Engineer: What is the target, and where does the binder sit?

Analyst: It is a DinB superfamily protein from Pedobacter africanus. The site combines helices bearing aromatic and other nonpolar side chains with neighbouring loops.

Engineer: The target sequence is MKAENQALITTLLSITEKSISEAVYLKTLSSEQLNFKNHHHQWNALQCLEHLNLYGDFYLPKIEAQILTQKPVSGKLSFKAGMLGNYFANMIQVKGNKVKKYKAMKHMTAQGGLLDTLTIERFLKQQELLKALLKQCLYIDLNKSKVETALSRFIKLNMGDTLRFMVYHTERHMLQALNMVN

The starting design, a 65-residue minibinder, is SEEIEEGVEEAEDSLKELAEKREEYVENAKDEFGEEAGEKMRKYLKLIPFILQLILKILKLKQNQ

Structure prediction before any mutation:
């Protein structure tokens, strides 16, 4: 996969803005709706968002740090997906309404007690930060910077693939959350 | 030199961590992306020790010069 930075970032911003609108909608729902699940093995909507919050806690500081290591570049920049990064992006990107999830990593799973709308507010805060970081990414080389993944410190992706993963992963779990409340 | 000694220690620490956490990393990929991704992670993690052992061999040869 190859793209101009502007085309890639515009697409990722559009998806992020949709995720923000969906989370704003979730904030209007009752605690009962947000905590509903069909089976005890499933995540309710708040658990989906808390899972996303834990990913944001991991990735957002790393993304910000990598942006700070580069000087902004004027002119036309292009991105080429890495082989592994493109594999992960294709695996997590939503196709239709089908979302299958067995189990998240333990430290990326919501722990303990009841969640409330503060979970949604924290998600929205993270998404606003992500929007700001995406806009800065128009001016950096997305083929550089190896960002550690939450899977393993031995698995690193370039900046562009990291951003694709973050946005597509968020889109996937937002669909999961919306499906649980509808 | 000090740089070579640091490189040797870092490679040895990475081999120890990988041996201790290999199944955790495979399970992370399986949990997040399914069985196919878990198997791909397993194959990738089998290659890392060979690369690190090669790096260690090279660093130790430089240390003896």

How do they meet?

Analyst: The binder's first helix runs along target loop residues K103 to M105 and L151 to F154 and reaches Y55 and F88. Its second helix meets the target's Y87, L151, F154 and I155. All structures here are computed, and every verdict on binding is a prediction from a modelled interface, not a measurement.

Engineer: What does E17L/Y25W/G34Q do to the binder?

Analyst: Predicted binding is weaker, with no reliable pose, so the starting design stays. Leucine cannot keep E17's salt bridge to target R153, and tryptophan may be too bulky where Y25 lies against target S152 and F154. G34, in the binder's loop, only grazes target Y102. Any of these changes could be responsible.

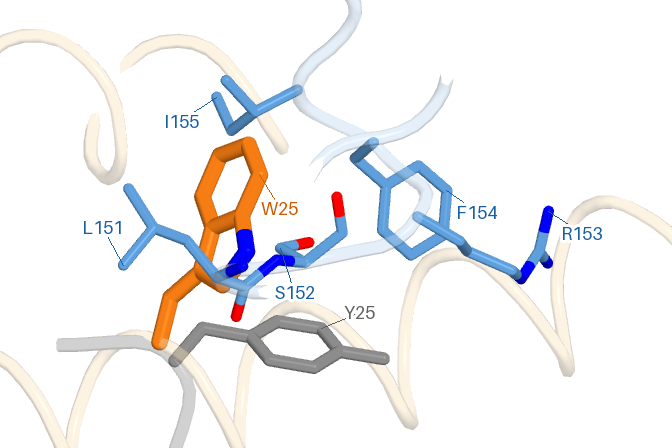
Y25W laid onto the earlier pose near target L151 to I155, with the old side chain gray, the new one orange and target residues blue. Throughout, dashed lines are the polar contacts of just the one model drawn; only those that persist from model to model count as bonds in the text.

Engineer: And K40V?

Analyst: It gives stronger predicted binding and becomes the best design so far. Both side chains rest on target Y87 from the second helix, but compact, nonpolar valine may suit that ring better than flexible, charged lysine. Binder D31 also gains a backbone-to-backbone hydrogen bond with target K103.

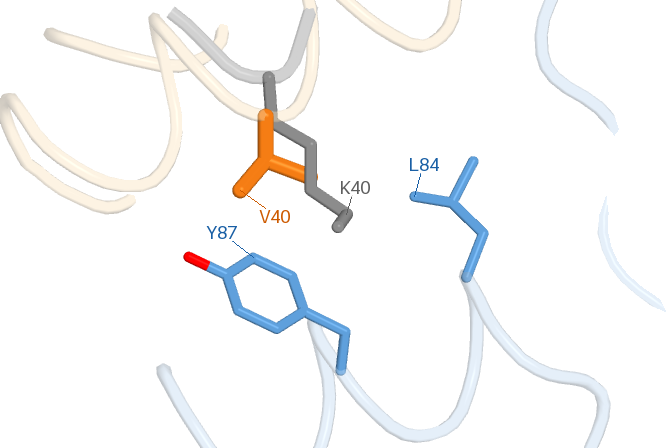
K40V beside target L84 and Y87.

Engineer: How does E17Q/L18E/A37G fare on top of that?

Analyst: Predicted binding is much weaker, and the design is dropped. No dependable pose emerges, but glutamine lacks the charge that pairs E17 with target R153, and glutamate puts a charge where L18 covers target F154. Glycine at 37, on the fringe of target Y87, may also loosen the second helix.

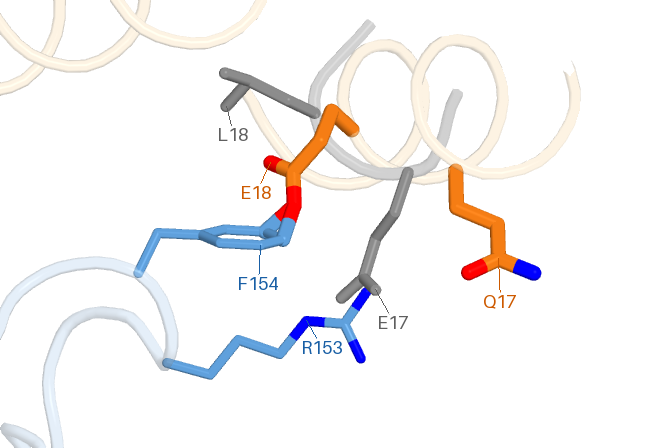
E17Q/L18E beside target R153 and F154.

Engineer: What about E32M/F33V/A37M?

Analyst: This design is far weaker in predicted binding, with an uncertain placement. Binder E32 hydrogen-bonds to target Y55 and H169, which methionine is poorly equipped to do. F33 nestles among the target's F88, M91, I92, L151 and F165, a hollow that valine probably underfills. A37M adds bulk near target Y87.

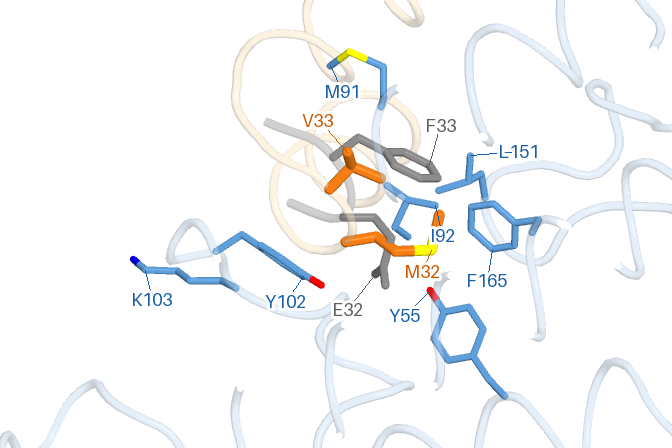
E32M/F33V among target Y55, M91, I92, L151 and F165.

Engineer: What happens with L18A/E32L/E36N?

Analyst: Predicted binding falls sharply, and the pose is unresolved. Alanine offers target F154 less surface than L18, and leucine cannot make E32's hydrogen bonds. Those losses seem likelier causes than the change at E36, which only skims target Y87 and M91.

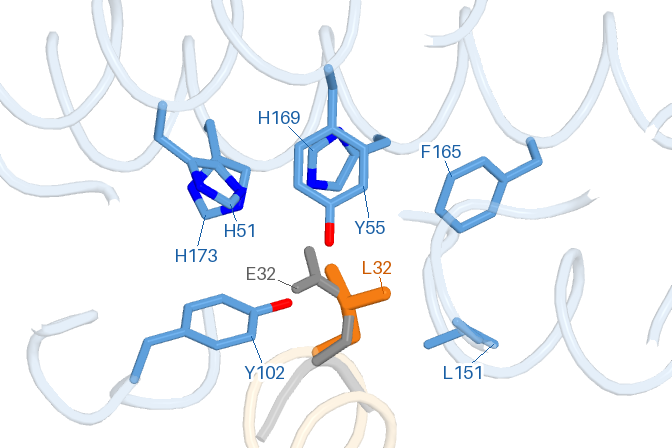
E32L near target H51, Y55, F165 and H169.

Engineer: And S14A/D31R/E36L?

Analyst: Weaker predicted binding, again without a trustworthy pose. Alanine removes the hydroxyl that S14 offers target R153. D31R could keep its backbone bond, but it brings a long, positive side chain beside target K103, which may be unfavourable. E36L puts a nonpolar group at the interface edge.

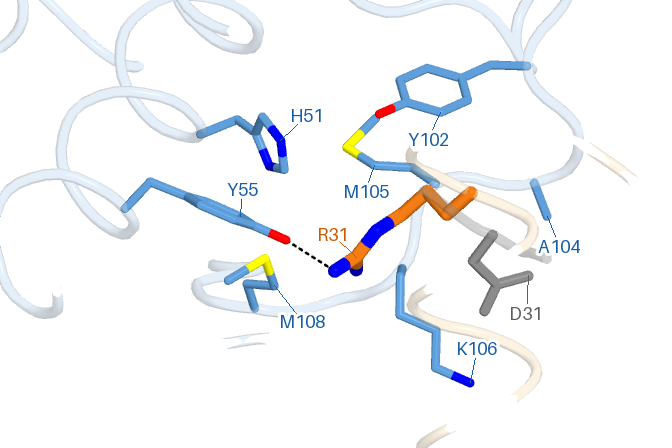
D31R near target Y102, A104, M105 and K106.

Engineer: How about S14R/E32K/V40M?

Analyst: Predicted binding is much weaker, so K40V alone remains the best design so far. With no firm pose, I can only infer that arginine repels target R153, or that lysine cannot accept hydrogen bonds from target Y55 and H169 as glutamate can. Methionine's effect at target Y87 cannot be separated out.

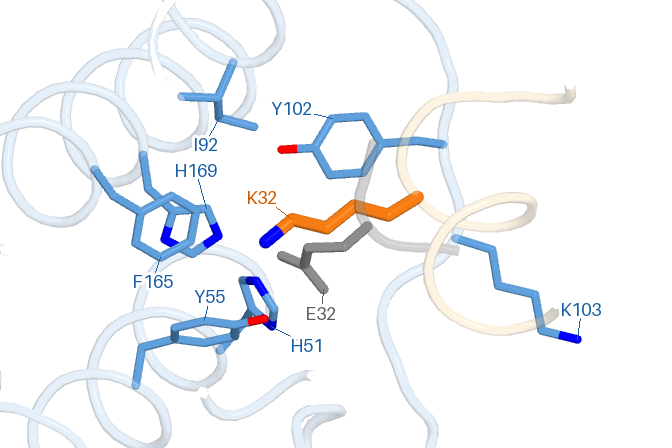
E32K laid onto the earlier pose near target H51, Y55 and H169.

Engineer: What comes of S14D/Y44Q/P49N?

Analyst: Predicted binding is much stronger, making this the best design so far. D14 turns serine's hydrogen bond with target R153 into a salt bridge and still touches F154. Q44 keeps tyrosine's contact with target L84 but loses I155. Position 49 makes no lasting contact either way, though removing proline may steady the second helix. The gain belongs to the changes together.

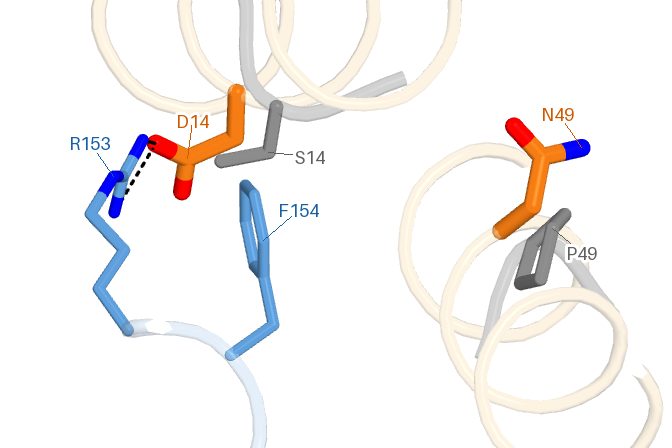
S14D/P49N with target R153 and F154.

Engineer: From there, what does E17D/L45W/I48M do?

Analyst: It greatly weakens predicted binding, leaves the pose in doubt and is discarded. Aspartate keeps E17's charge but may be too short to engage target R153 in the same way. On the second helix, tryptophan could crowd target I155, where L45 rests, and methionine may fit target F154 less well than branched I48.

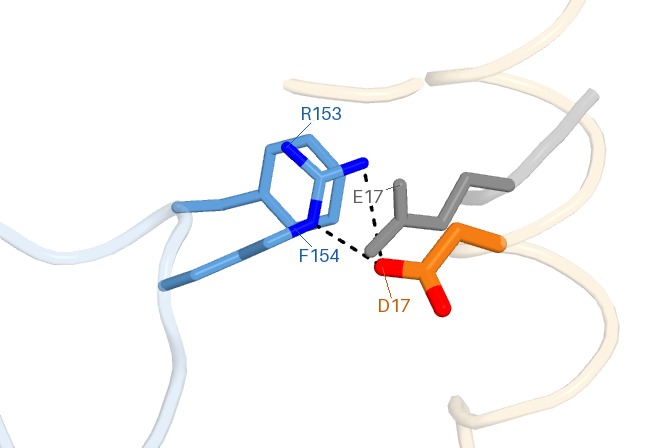
E17D beside target R153 and F154.

Engineer: And E36S alone?

Analyst: Predicted binding is about the same, so the change is not kept. Serine forms a hydrogen bond with target Y87, which glutamate only brushes. At the interface edge, that bond may simply replace one with water.

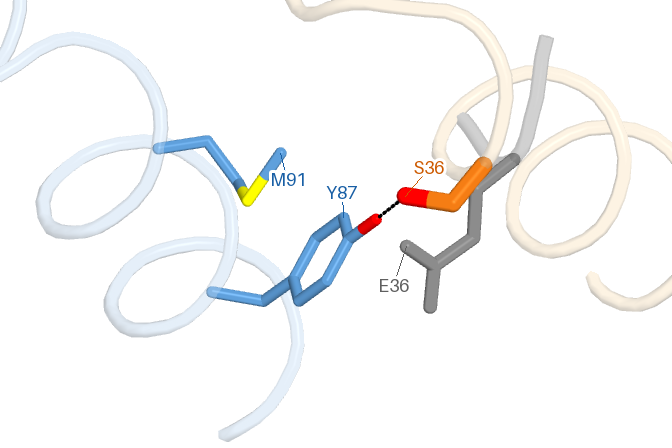
E36S near target Y87 and M91.

Engineer: What about E2K/D14S/I48V?

Analyst: There is little difference in predicted binding, and the best design so far stands. Binder position 2 has no persistent target contact, and V48 meets target F154 as isoleucine does. S14 keeps F154 but loses the salt bridge to R153. Unless the other changes compensate, that bridge may explain little of the earlier gain.

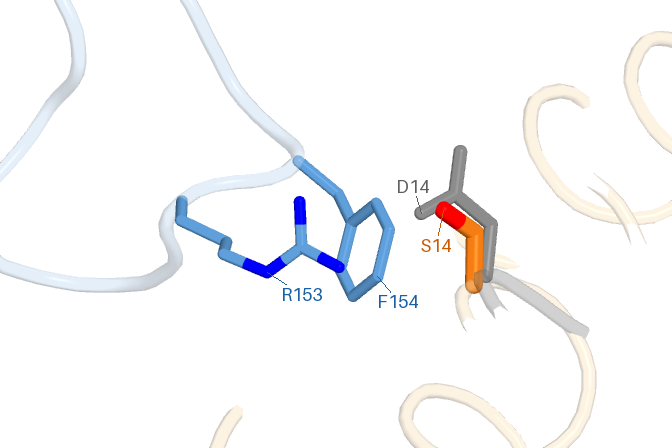
D14S beside target R153 and F154.

Engineer: How does D14L/Y25M/A29L turn out?

Analyst: Much weaker in predicted binding, with no convincing pose. Leucine gives target R153 no polar partner, and methionine removes Y25's ring from target S152 and F154. A29 sits just within reach of target L151, so a larger side chain might push the first helix away.

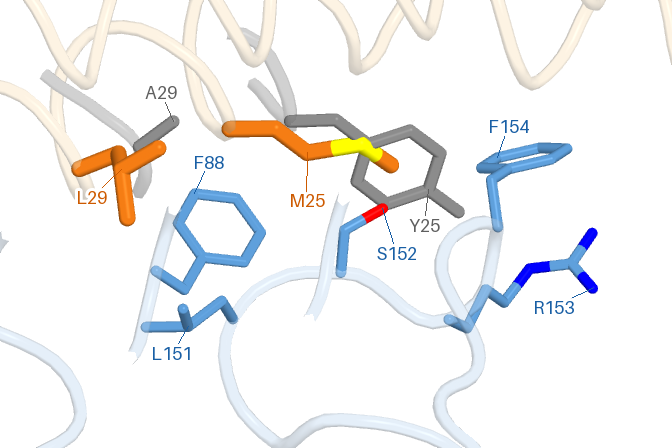
Y25M/A29L near target F88, L151, S152 and F154.

Engineer: And E36D?

Analyst: Predicted binding is essentially unchanged, and E36 stays. Either acid makes only glancing contact with target Y87, consistent with a position that contributes little.

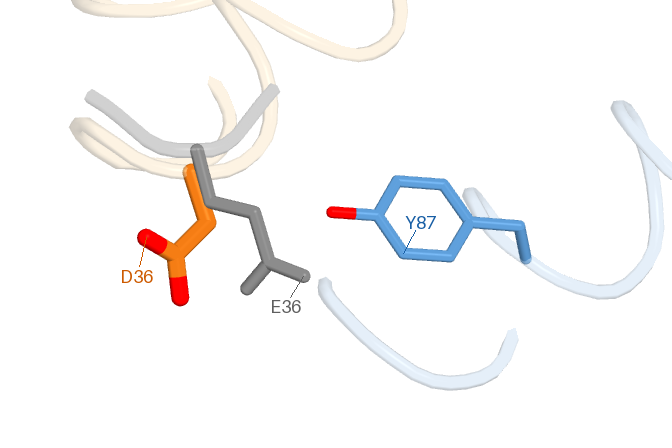
E36D beside target Y87.

Engineer: What does V26I/E27Q/I48V give?

Analyst: Stronger predicted binding, and it becomes the best design so far. The contacts do not explain why. Positions 26 and 27 on the first helix stay clear of any steady contact, V48 still lies against target F154, and binder E32 loses contact with target M105. I48V also appears in a design with no net gain, so it cannot take the credit alone.

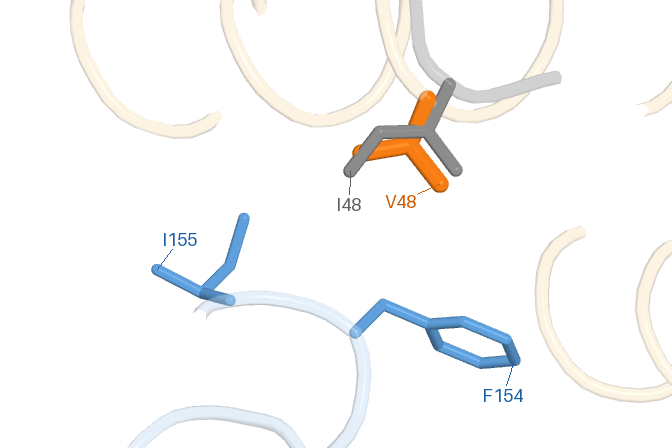
I48V beside target F154 and I155.

Engineer: And Q63K?

Analyst: Predicted binding holds level, so the change is left out. Neither side chain, near the end of the second helix, engages the target consistently. Binder D31 picks up a contact with target M105, without evident benefit.

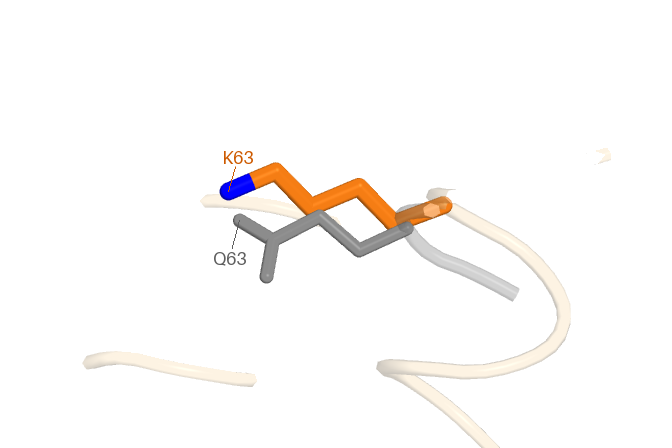
Q63K, with no target residue close enough to be drawn.

Engineer: Which design is best overall?

Analyst: The one carrying S14D/V26I/E27Q/K40V/Y44Q/I48V/P49N. Its predicted binding is much stronger than the starting design's, and its interface is modelled with confidence.

Its sequence is SEEIEEGVEEAEDDLKELAEKREEYIQNAKDEFGEEAGEVMRKQLKLVNFILQLILKILKLKQNQ

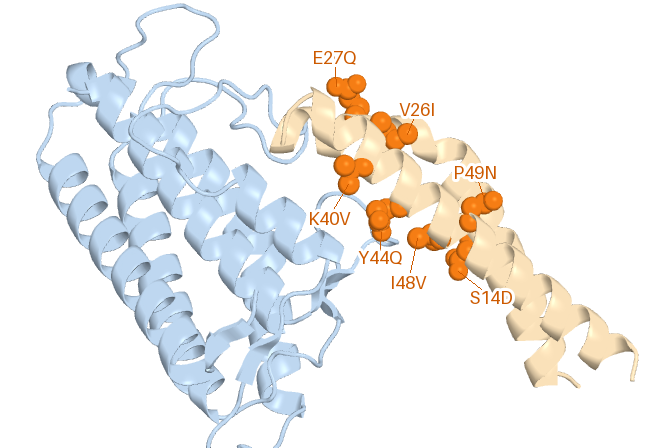
The final complex, with the target pale blue, the binder pale orange and side chains that differ from the start as orange spheres.

Engineer: So what does this target want from a binder?

Analyst: The predictions favor acidic or polar partners beside nonpolar packing. Binder E17 pairs with target R153, supported by aspartate or serine at 14, while E32 hydrogen-bonds to Y55 and H169 and N28 to the backbone of L151. Binder F33 fills the hollow lined by target F88, I92, L151 and F165. Binder L18, Y25 and V48 cover target F154, M41 and L45 cover I155, and V40 suits Y87. Position 36 tolerates serine or either acid, and the best design has no proline at 49.

Designs that replace E17, L18, Y25, E32 or F33 all have weaker predicted binding, as do those with alanine, leucine or arginine at 14. Those changes always come with others, so each warning is an inference, but the predictions favor avoiding them.